The target was a bacterial HicB-like antitoxin of toxin-antitoxin system domain-containing protein.

Target sequence: MLKNLDRVKVVLKNGEDGYILAECPSIPGCRSQGKTRAEAITNIREAAELCLDVRRGEGWPLFEEPHTPIDPRADVIELEL

Starting antibody Fv, with heavy (HC) and light (LC) chains each numbered sequentially: VH: QVQLQESGPGLVKPSETLSLTCTVSGFSLRSFEVHWVRQAPGKGLEWLGVIYGGKYTTYNTPFTSRLTISVDTSKNQFSLKLSSVTAADTAVYYCARDEPPSIAHWGQGTLVTVSS VL: EIVLTQSPDFQSVTPKEKVTITCRASQSISSLLHWYQQKPDQSPKLLIKHTKYLNSGIPSRFSGSGSGTDFTLTINSLEAEDAATYYCQQSEWFTETFGQGTKLEIK

Computed backbone of the complex, before any changes:
Amino acid sequence: MLKNLDRVKVVLKNGEDGYILAECPSIPGCRSQGKTRAEAITNIREAAELCLDVRRGEGWPLFEEPHTPIDPRADVIELEL
Amino acid sequence: QVQLQESGPGLVKPSETLSLTCTVSGFSLRSFEVHWVRQAPGKGLEWLGVIYGGKYTTYNTPFTSRLTISVDTSKNQFSLKLSSVTAADTAVYYCARDEPPSIAHWGQGTLVTVSS
Amino acid sequence: EIVLTQSPDFQSVTPKEKVTITCRASQSISSLLHWYQQKPDQSPKLLIKHTKYLNSGIPSRFSGSGSGTDFTLTINSLEAEDAATYYCQQSEWFTETFGQGTKLEIK
Repeated sequence: MLKNLDRVKVVLKNGEDGYILAECPSIPGCRSQGKTRAEAITNIREAAELCLDVRRGEGWPLFEEPHTPIDPRADVIELEL
Repeated sequence: QVQLQESGPGLVKPSETLSLTCTVSGFSLRSFEVHWVRQAPGKGLEWLGVIYGGKYTTYNTPFTSRLTISVDTSKNQFSLKLSSVTAADTAVYYCARDEPPSIAHWGQGTLVTVSS
Repeated sequence: EIVLTQSPDFQSVTPKEKVTITCRASQSISSLLHWYQQKPDQSPKLLIKHTKYLNSGIPSRFSGSGSGTDFTLTINSLEAEDAATYYCQQSEWFTETFGQGTKLEIK
């Protein structure tokens, strides 16, 4: 059983088509969406697990510093992975 | 082993709907973004759109009124329908899968010619 | 609606020389810029992912660099087999774009 100590921030945004967009700033390219906030959160967890599996297989750093600071007004949650 | 294979008619008449299918193996369409990309003869690559989770689509802006991407997970297939085609839609059409953050797996492509 | 502009459109090059291709984005794409090689009648082949990481099986003479809006693909000591068209591609959000391509020919 892997140790579950990783926490990541997820930024949620309204998309153009009424979907909720989600991304993990510390995992570049980790993105997802959902019709509701709860669905987007479920989907971004799955996306993060996929992105981390790819990074492990490539030998890349699992996490990187975000290129842009998170807007303090943004809709942000933390996920435990 | 990840594989993608395009299929469909190679000739379509103007004003009709271009319809292509991509059959996939080695991964679940529920878990990955899959894309359609095309290339007109002698021209560059043009991204058409993506579907994720079998239901969430984003289309390149010029195509939003004509393009539909859909998935049949029971058949391991996703499809492209492009309505009201003209000669400008003549191209090789590729289906592809990402390996976040990049498009890493490509089909062989299928030429579709729009001609009377 | 991010436009990627490559330079040059064409380049005729001598084997063993260093080749540099640039890709400029109309707005910041962080480091979510990828490079593809395409030979005639073939599918695109992923070369460089995430600005600088070589895809599996790609020779080390290929390298990538850049951030924000300005990115570079470098071929150090060009080989004859590197004659192809090269594309940059961005994936910052769900709407993705390709550059117009750079064709390399051997002198």

No affinity was measured in the laboratory, and every structure and outcome below is a computed prediction.

The first mutant, HC P100I, was predicted to impair binding relative to the starting design, which remained the parent. HC Pro100, in CDR-H3, had rested against Leu50 and Cys51 on a target helix. With isoleucine the complex could not be modelled reliably, leaving no new contacts to inspect. Both residues are nonpolar, so proline's compact ring or its restraint on the backbone may have been what mattered.

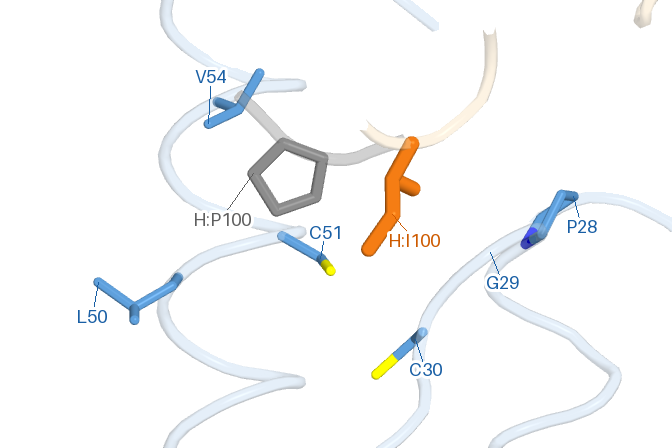
HC P100I is shown with the old side chain in gray, the new one in orange, and target residues including Leu50, Cys51 and Val54 in blue. Only one of the repeated predictions is pictured each time, with dashes for its possible hydrogen bonds; some don't hold up in repeat predictions, and the text doesn't count them.

HC Y56F, in CDR-H2, was inferior by the score. The tyrosine had lain against target Tyr19, Gln33 and Gly34 and hydrogen-bonded to target Glu39. Phenylalanine keeps the ring but lacks the hydroxyl, so it may have retained the bulk without the polar bond that compensated for it. This remained an inference, since the mutant's placement on the target was uncertain.

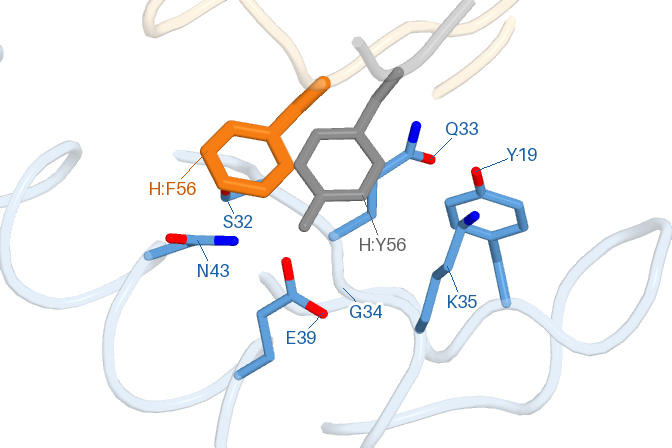
HC Y56F is shown near target Tyr19, Gln33, Gly34 and Glu39.

Together, HC Y52F and LC W93G were predicted to improve binding, and this mutant became the parent. HC Tyr52, in CDR-H2, had only grazed target Ser32, Asn43, Glu46 and Ala47, and phenylalanine grazed just Ser32. In CDR-L3, glycine gave up the tryptophan's packing against target Lys13, Leu21 and Glu23 but kept the backbone hydrogen bond to target Arg31, which needs no side chain. The contacts did not explain the gain, and neither swap was tested alone.

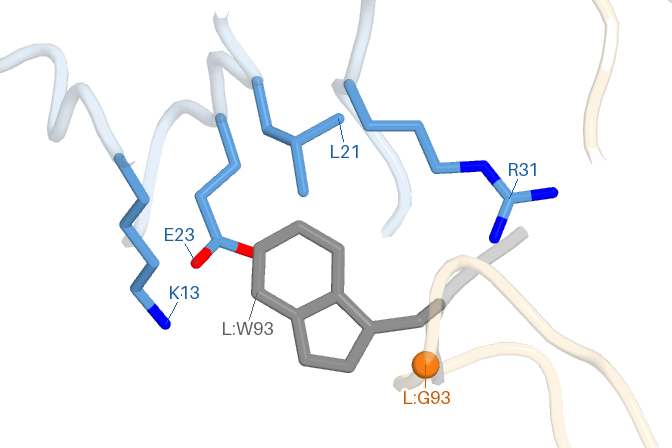
LC W93G appears with target Lys13, Leu21, Glu23 and Arg31.

The pairing of HC Y56T with LC F94Y was far inferior by the score. In the parent, HC Tyr56 met target Gln33 and Gly34 and bonded to Glu39, while LC Phe94, in CDR-L3, leaned on target Leu21 and Arg31. The mutant yielded no trustworthy binding arrangement. A branched threonine might have strained CDR-H2, or the added hydroxyl might have fitted poorly near target Leu21, but the two effects could not be separated.

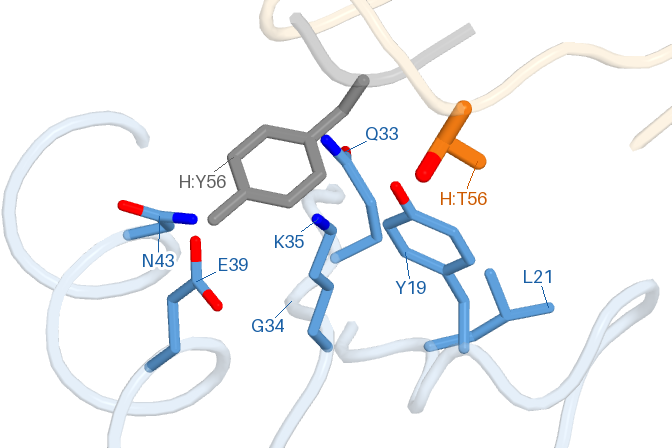
HC Y56T is drawn beside target Tyr19, Gln33, Gly34 and Glu39.

Repeated on the current parent, HC P100I was predicted to impair binding severely. Proline had again covered target Leu50 and Cys51, and again the isoleucine mutant could not be placed with confidence. Two losses in different backgrounds strengthened the case that hydrophobicity alone was not enough here.

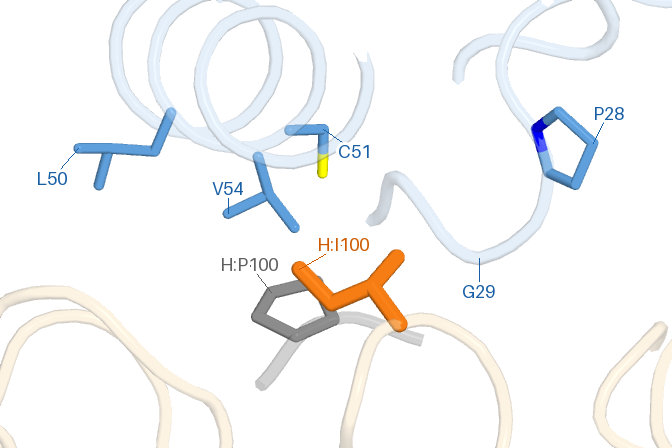
HC P100I appears with target Pro28, Gly29, Leu50, Cys51 and Val54.

HC E99F, in CDR-H3, scored as inferior to the parent. The glutamate had touched target Val54, and phenylalanine reached both Val54 and Glu58. Contacts also shifted in CDR-H2: HC Lys55 gained packing with target Asn43 and a salt bridge to Glu46, while HC Tyr56 picked up target Ser32 but lost Gly34 and its bond to Glu39. Those losses, or the poor match of a nonpolar ring with an acidic neighbour, may have outweighed the additions.

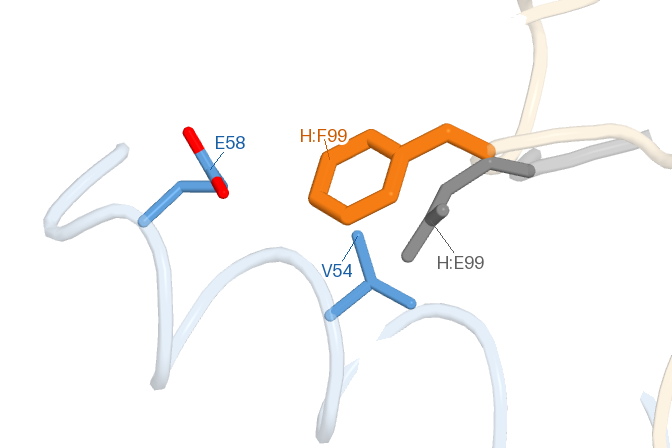
HC E99F is shown with target Val54 and Glu58.

A large improvement in binding was predicted for HC Y56G, which was carried forward. Glycine surrendered the tyrosine's packing and its bond to target Glu39, and merely brushed target Tyr19 and Gln33. The gains lay elsewhere: HC Lys55 settled against target Asn43 and formed a salt bridge with Glu46, and the backbone of LC Ile29 bonded to target His67.

Since the phenylalanine and threonine mutants had both lost, the benefit plausibly came from having no side chain at all, or from glycine's backbone freedom. The HC Lys55 contacts were probably not the whole explanation, because they had also appeared with HC E99F.

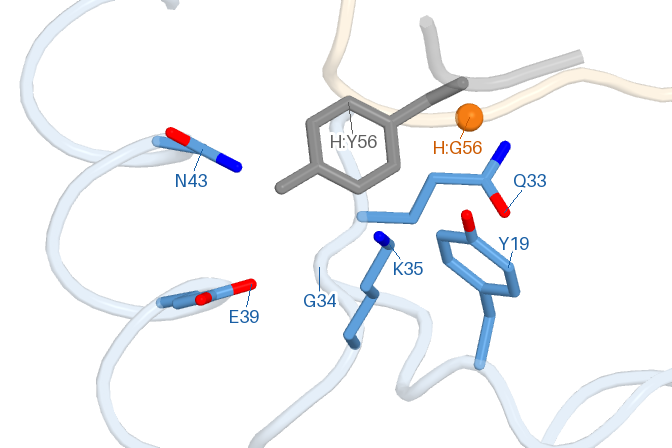
HC Y56G is drawn among target Tyr19, Gln33, Gly34, Glu39 and Asn43.

Combining HC T58H and HC P101I gave a mutant far inferior to the new parent by the score. In CDR-H2, threonine's hydrogen bond to target Gln33 gave way to histidine packing against target Glu16. In CDR-H3, isoleucine met target Trp60 as proline had. HC Phe52 moved from target Ser32 to Gln33 and HC Thr57 bonded to target Asp17, but HC Lys55 lost target Asn43 and Glu46. This suggested an unfavorable shift of CDR-H2, to which either swap could have contributed.

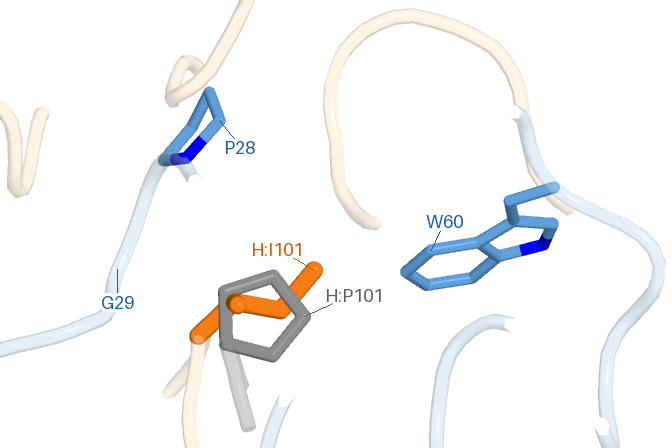
HC P101I is shown near target Pro28, Gly29 and Trp60.

HC T57I with LC E96K was predicted to impair binding. The CDR-H2 isoleucine made a backbone bond to target Gln33, which threonine had scarcely reached. In CDR-L3, however, glutamate's salt bridge to target Arg31 was replaced by two positive charges close together. HC Glu33 lost its own bridge to that arginine, although LC Glu92 gained a backbone bond to it, and LC contacts with target His67 and Ala22 disappeared. Charge repulsion was a likely cause, though the pairing left it unproven.

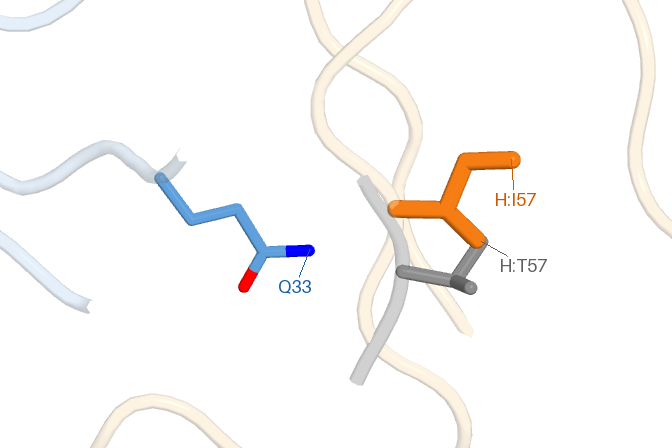
HC T57I appears next to target Gln33.

By the score, the mutant carrying LC I29V and LC E96W was markedly inferior. Valine, in CDR-L1, did not keep the backbone bond to target His67, and tryptophan only skimmed target Arg31. The salt bridges to that arginine from LC Glu96 and HC Glu33 were both gone, as was the packing of HC Phe52 with target Ser32 and of LC Phe94 with target Ala22. The lost charge pairing looked costly, but the valine may have shared the blame.

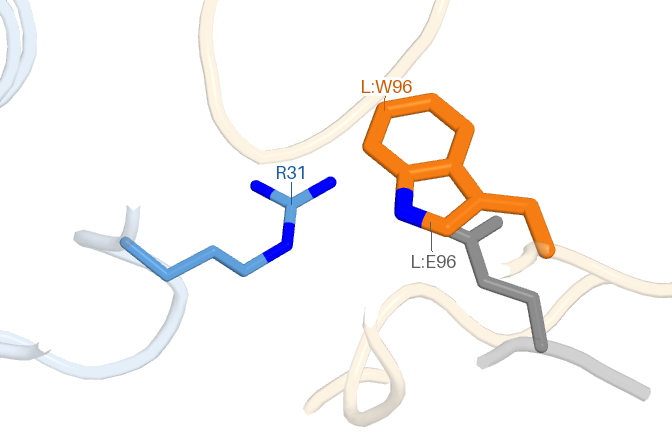
LC E96W is drawn with target Arg31.

LC H50E, in CDR-L2, left predicted binding essentially unchanged and was not kept. Histidine had contacted target Pro28 and Trp60 and hydrogen-bonded to Arg55 and Glu64. Glutamate retained Trp60 and formed a salt bridge with Arg55, but sat near the like charge of Glu64, so attraction and repulsion may have cancelled. Elsewhere, HC Phe52 gained target Arg31 and Gln33, while HC Pro101 lost target Trp60 and LC Ile29 lost target His67.

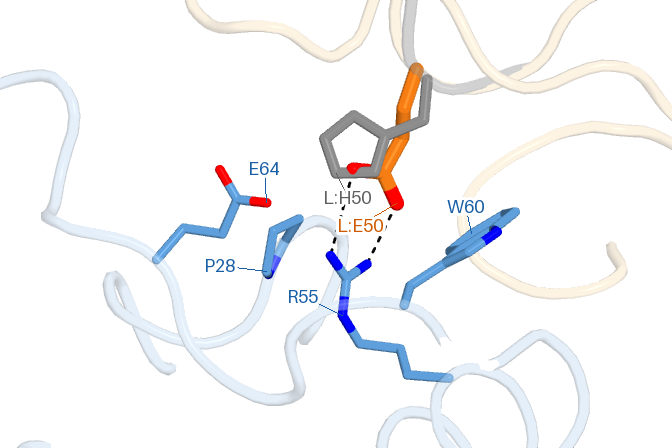
LC H50E is shown among target Pro28, Arg55, Trp60 and Glu64.

The score rated LC F94W about level with the parent, which stayed in place. Both rings covered target Leu21, Ala22 and Arg31, with tryptophan exchanging Lys13 and Glu23 for Ser32. HC Phe52 gained packing with target Arg31 and LC Ser28 a backbone bond to target His67, while bonds from HC Thr58 to target Gln33 and from LC Ser91 to target Arg31 were lost. This strand surface apparently accepted either aromatic residue.

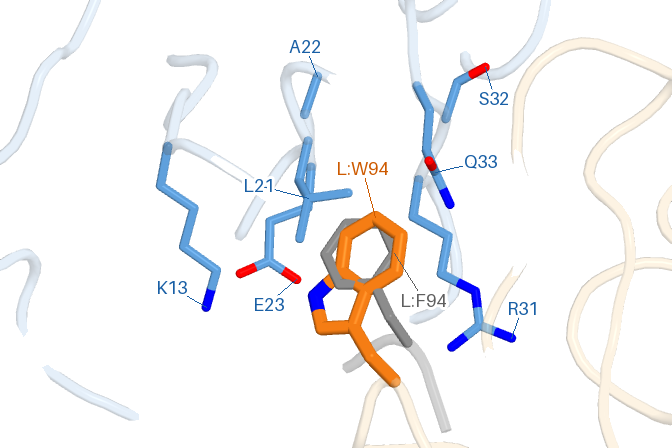
LC F94W appears with target Lys13, Leu21, Ala22, Glu23, Arg31 and Ser32.

HC T58N and LC I29Q together were predicted to impair binding greatly. The parent residues had hydrogen-bonded to target Gln33 and His67, respectively, whereas asparagine made only glancing contact with target Glu16, and glutamine with His67. Being polar did not ensure that either found a partner. HC Phe52 traded target Ser32 for Arg31, and HC Lys55 lost target Asn43 and Glu46, as it had in the mutant containing HC T58H. Neither mutant isolated that position's role.

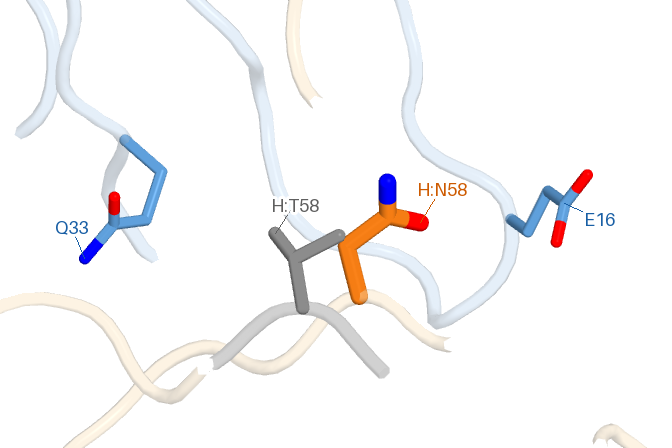
HC T58N is drawn near target Glu16 and Gln33.

The double swap LC K49H and LC Y53K proved far inferior by the score. LC Lys49, a framework residue, had formed a salt bridge with target Glu58, and both it and LC Tyr53 of CDR-L2 had pressed against target Trp60. No dependable model of the mutant complex emerged. A mostly neutral histidine would be expected to weaken the bridge, and losing tyrosine would remove aromatic packing, so either swap could have been responsible.

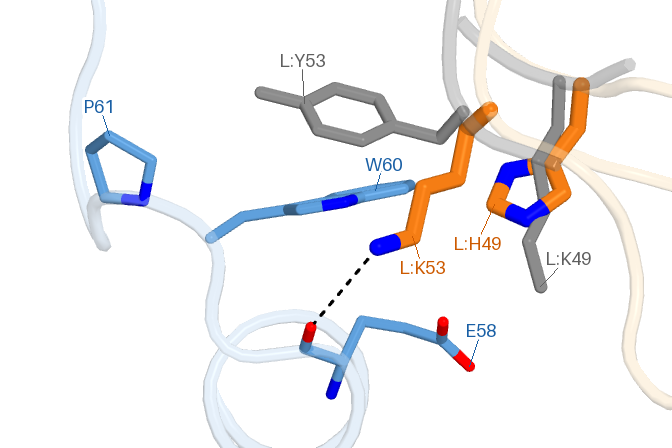
LC K49H and LC Y53K are shown with target Glu58, Trp60 and Pro61.

HC G54S was superior by the score and became part of the parent. Neither glycine nor serine at this CDR-H2 position made a lasting contact with the target. Instead, HC Arg30 in CDR-H1 gained a hydrogen bond to target Asn43 and a salt bridge to Glu46, and HC Phe52 gained packing with target Arg31, while HC Thr58 lost its bond to target Gln33. Serine is less flexible than glycine and may have favored a loop shape that positioned nearby residues better.

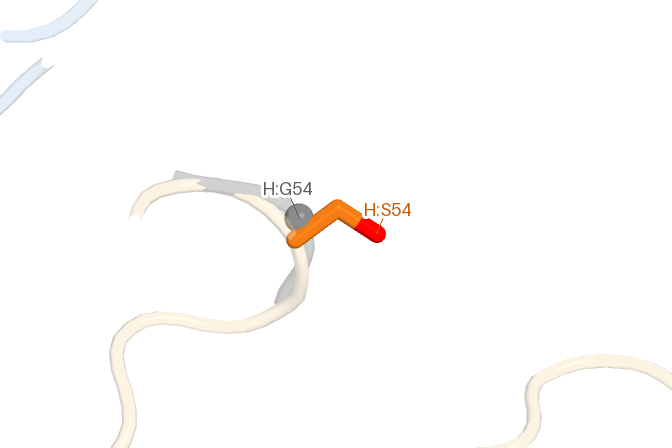
HC G54S is shown with no target residue close enough to be drawn.

Against this parent, HC P100I plus LC E96W was predicted to impair binding strongly. Isoleucine kept proline's contacts with target Leu50 and Cys51, while tryptophan lay against target Arg31 in place of the salt bridge. HC Phe52 lost target Ser32, LC Ile29 lost target His67, and LC His50 lost target Pro28. Both swaps had appeared in losing mutants, and this one could not apportion the damage.

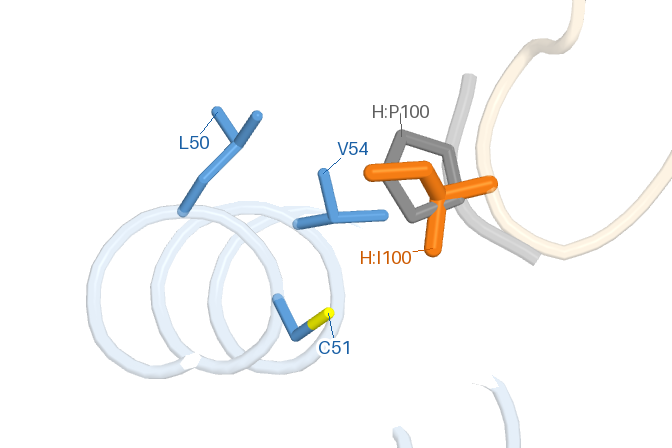
HC P100I appears beside target Leu50, Cys51 and Val54.

On its own, LC E96W was far inferior by the score. Tryptophan again replaced the salt bridge to target Arg31 with packing, and the contacts of HC Phe52 with target Ser32 and of LC Ile29 with target His67 again vanished. This swap was therefore sufficient for a large predicted loss. An aromatic ring can pair favorably with arginine, but this site seemed to prefer a negative charge, consistent with the earlier lysine mutant.

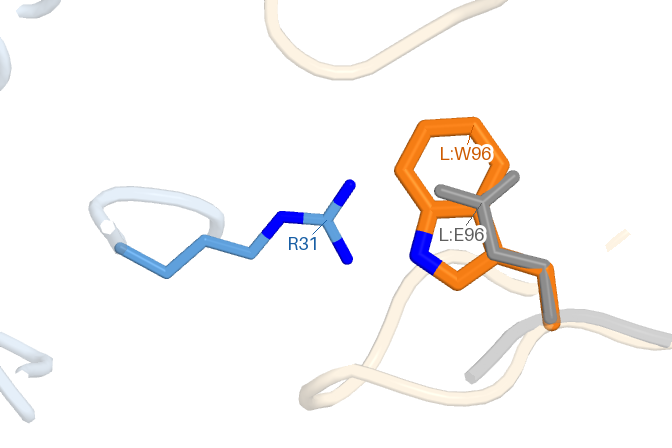
LC E96W is shown next to target Arg31.

LC S30D combined with LC E96W was predicted to impair binding, though less severely than LC E96W alone. Serine, in CDR-L1, had touched target His67, while aspartate reached both Pro66 and His67 and hydrogen-bonded to the latter's backbone. Tryptophan still offered target Arg31 only packing. LC Phe94 gained target Ser32, but LC Glu92 came near the like charge of target Glu23, and bonds from HC Arg30 to target Asn43 and from LC Ile29 to target His67 were lost. Aspartate may have offset part of the penalty, but it was never tried alone.

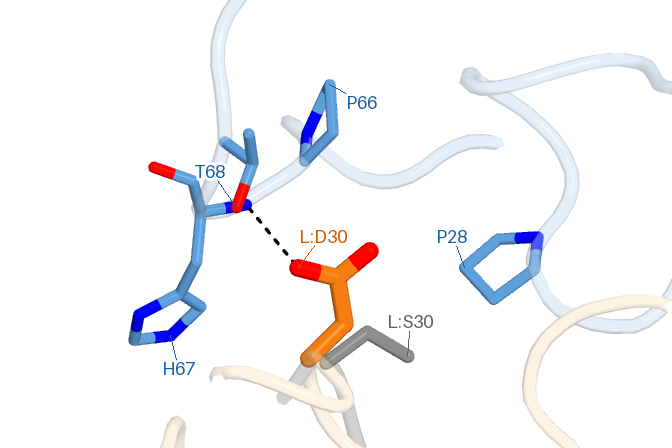
LC S30D is drawn with target Pro28, Pro66, His67 and Thr68.

The best design overall carried HC Y52F, HC G54S, HC Y56G and LC W93G. It was far superior to the starting design by the score, and its interface was predicted with confidence.

Final sequence: VH: QVQLQESGPGLVKPSETLSLTCTVSGFSLRSFEVHWVRQAPGKGLEWLGVIFGSKGTTYNTPFTSRLTISVDTSKNQFSLKLSSVTAADTAVYYCARDEPPSIAHWGQGTLVTVSS VL: EIVLTQSPDFQSVTPKEKVTITCRASQSISSLLHWYQQKPDQSPKLLIKHTKYLNSGIPSRFSGSGSGTDFTLTINSLEAEDAATYYCQQSEGFTETFGQGTKLEIK

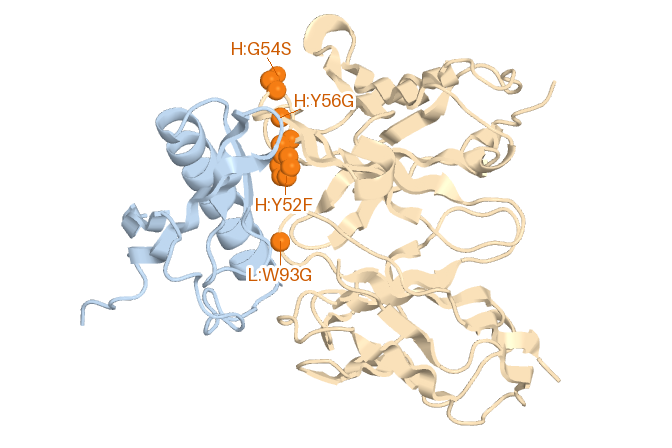
The whole final complex is shown with the target in pale blue, the binder in pale orange, and side chains that differ from the start as orange spheres.

The predictions favored a binder that surrounded target Arg31, with acidic side chains at HC 33 and LC 96, aromatic rings at HC 52 and LC 94, and a backbone bond from LC Gly93. Along the target's helical surface, they favored positive charges at HC 30 and HC 55 facing Asn43 and Glu46, with HC Phe32 against Leu50 and HC Pro100 against Leu50 and Cys51. Target Trp60 was enclosed by HC Pro101, LC His50, LC Tyr53 and LC Lys49, which also paired with target Glu58, while CDR-L1 held target His67 largely through hydrogen bonds. In CDR-H2, glycine at HC 56 and serine at HC 54 were preferred, apparently because they helped other residues engage.

The predictions disfavored tryptophan at LC 96, isoleucine at HC 100, and phenylalanine at HC 56 or HC 99. On the weaker evidence of paired swaps, they also argued against a positive charge at LC 96, against replacing HC Thr58 or LC Ile29, and against changing LC Lys49 and LC Tyr53 together. Overall, they favored keeping the charge pairs and HC Pro100 while removing bulk at HC 56.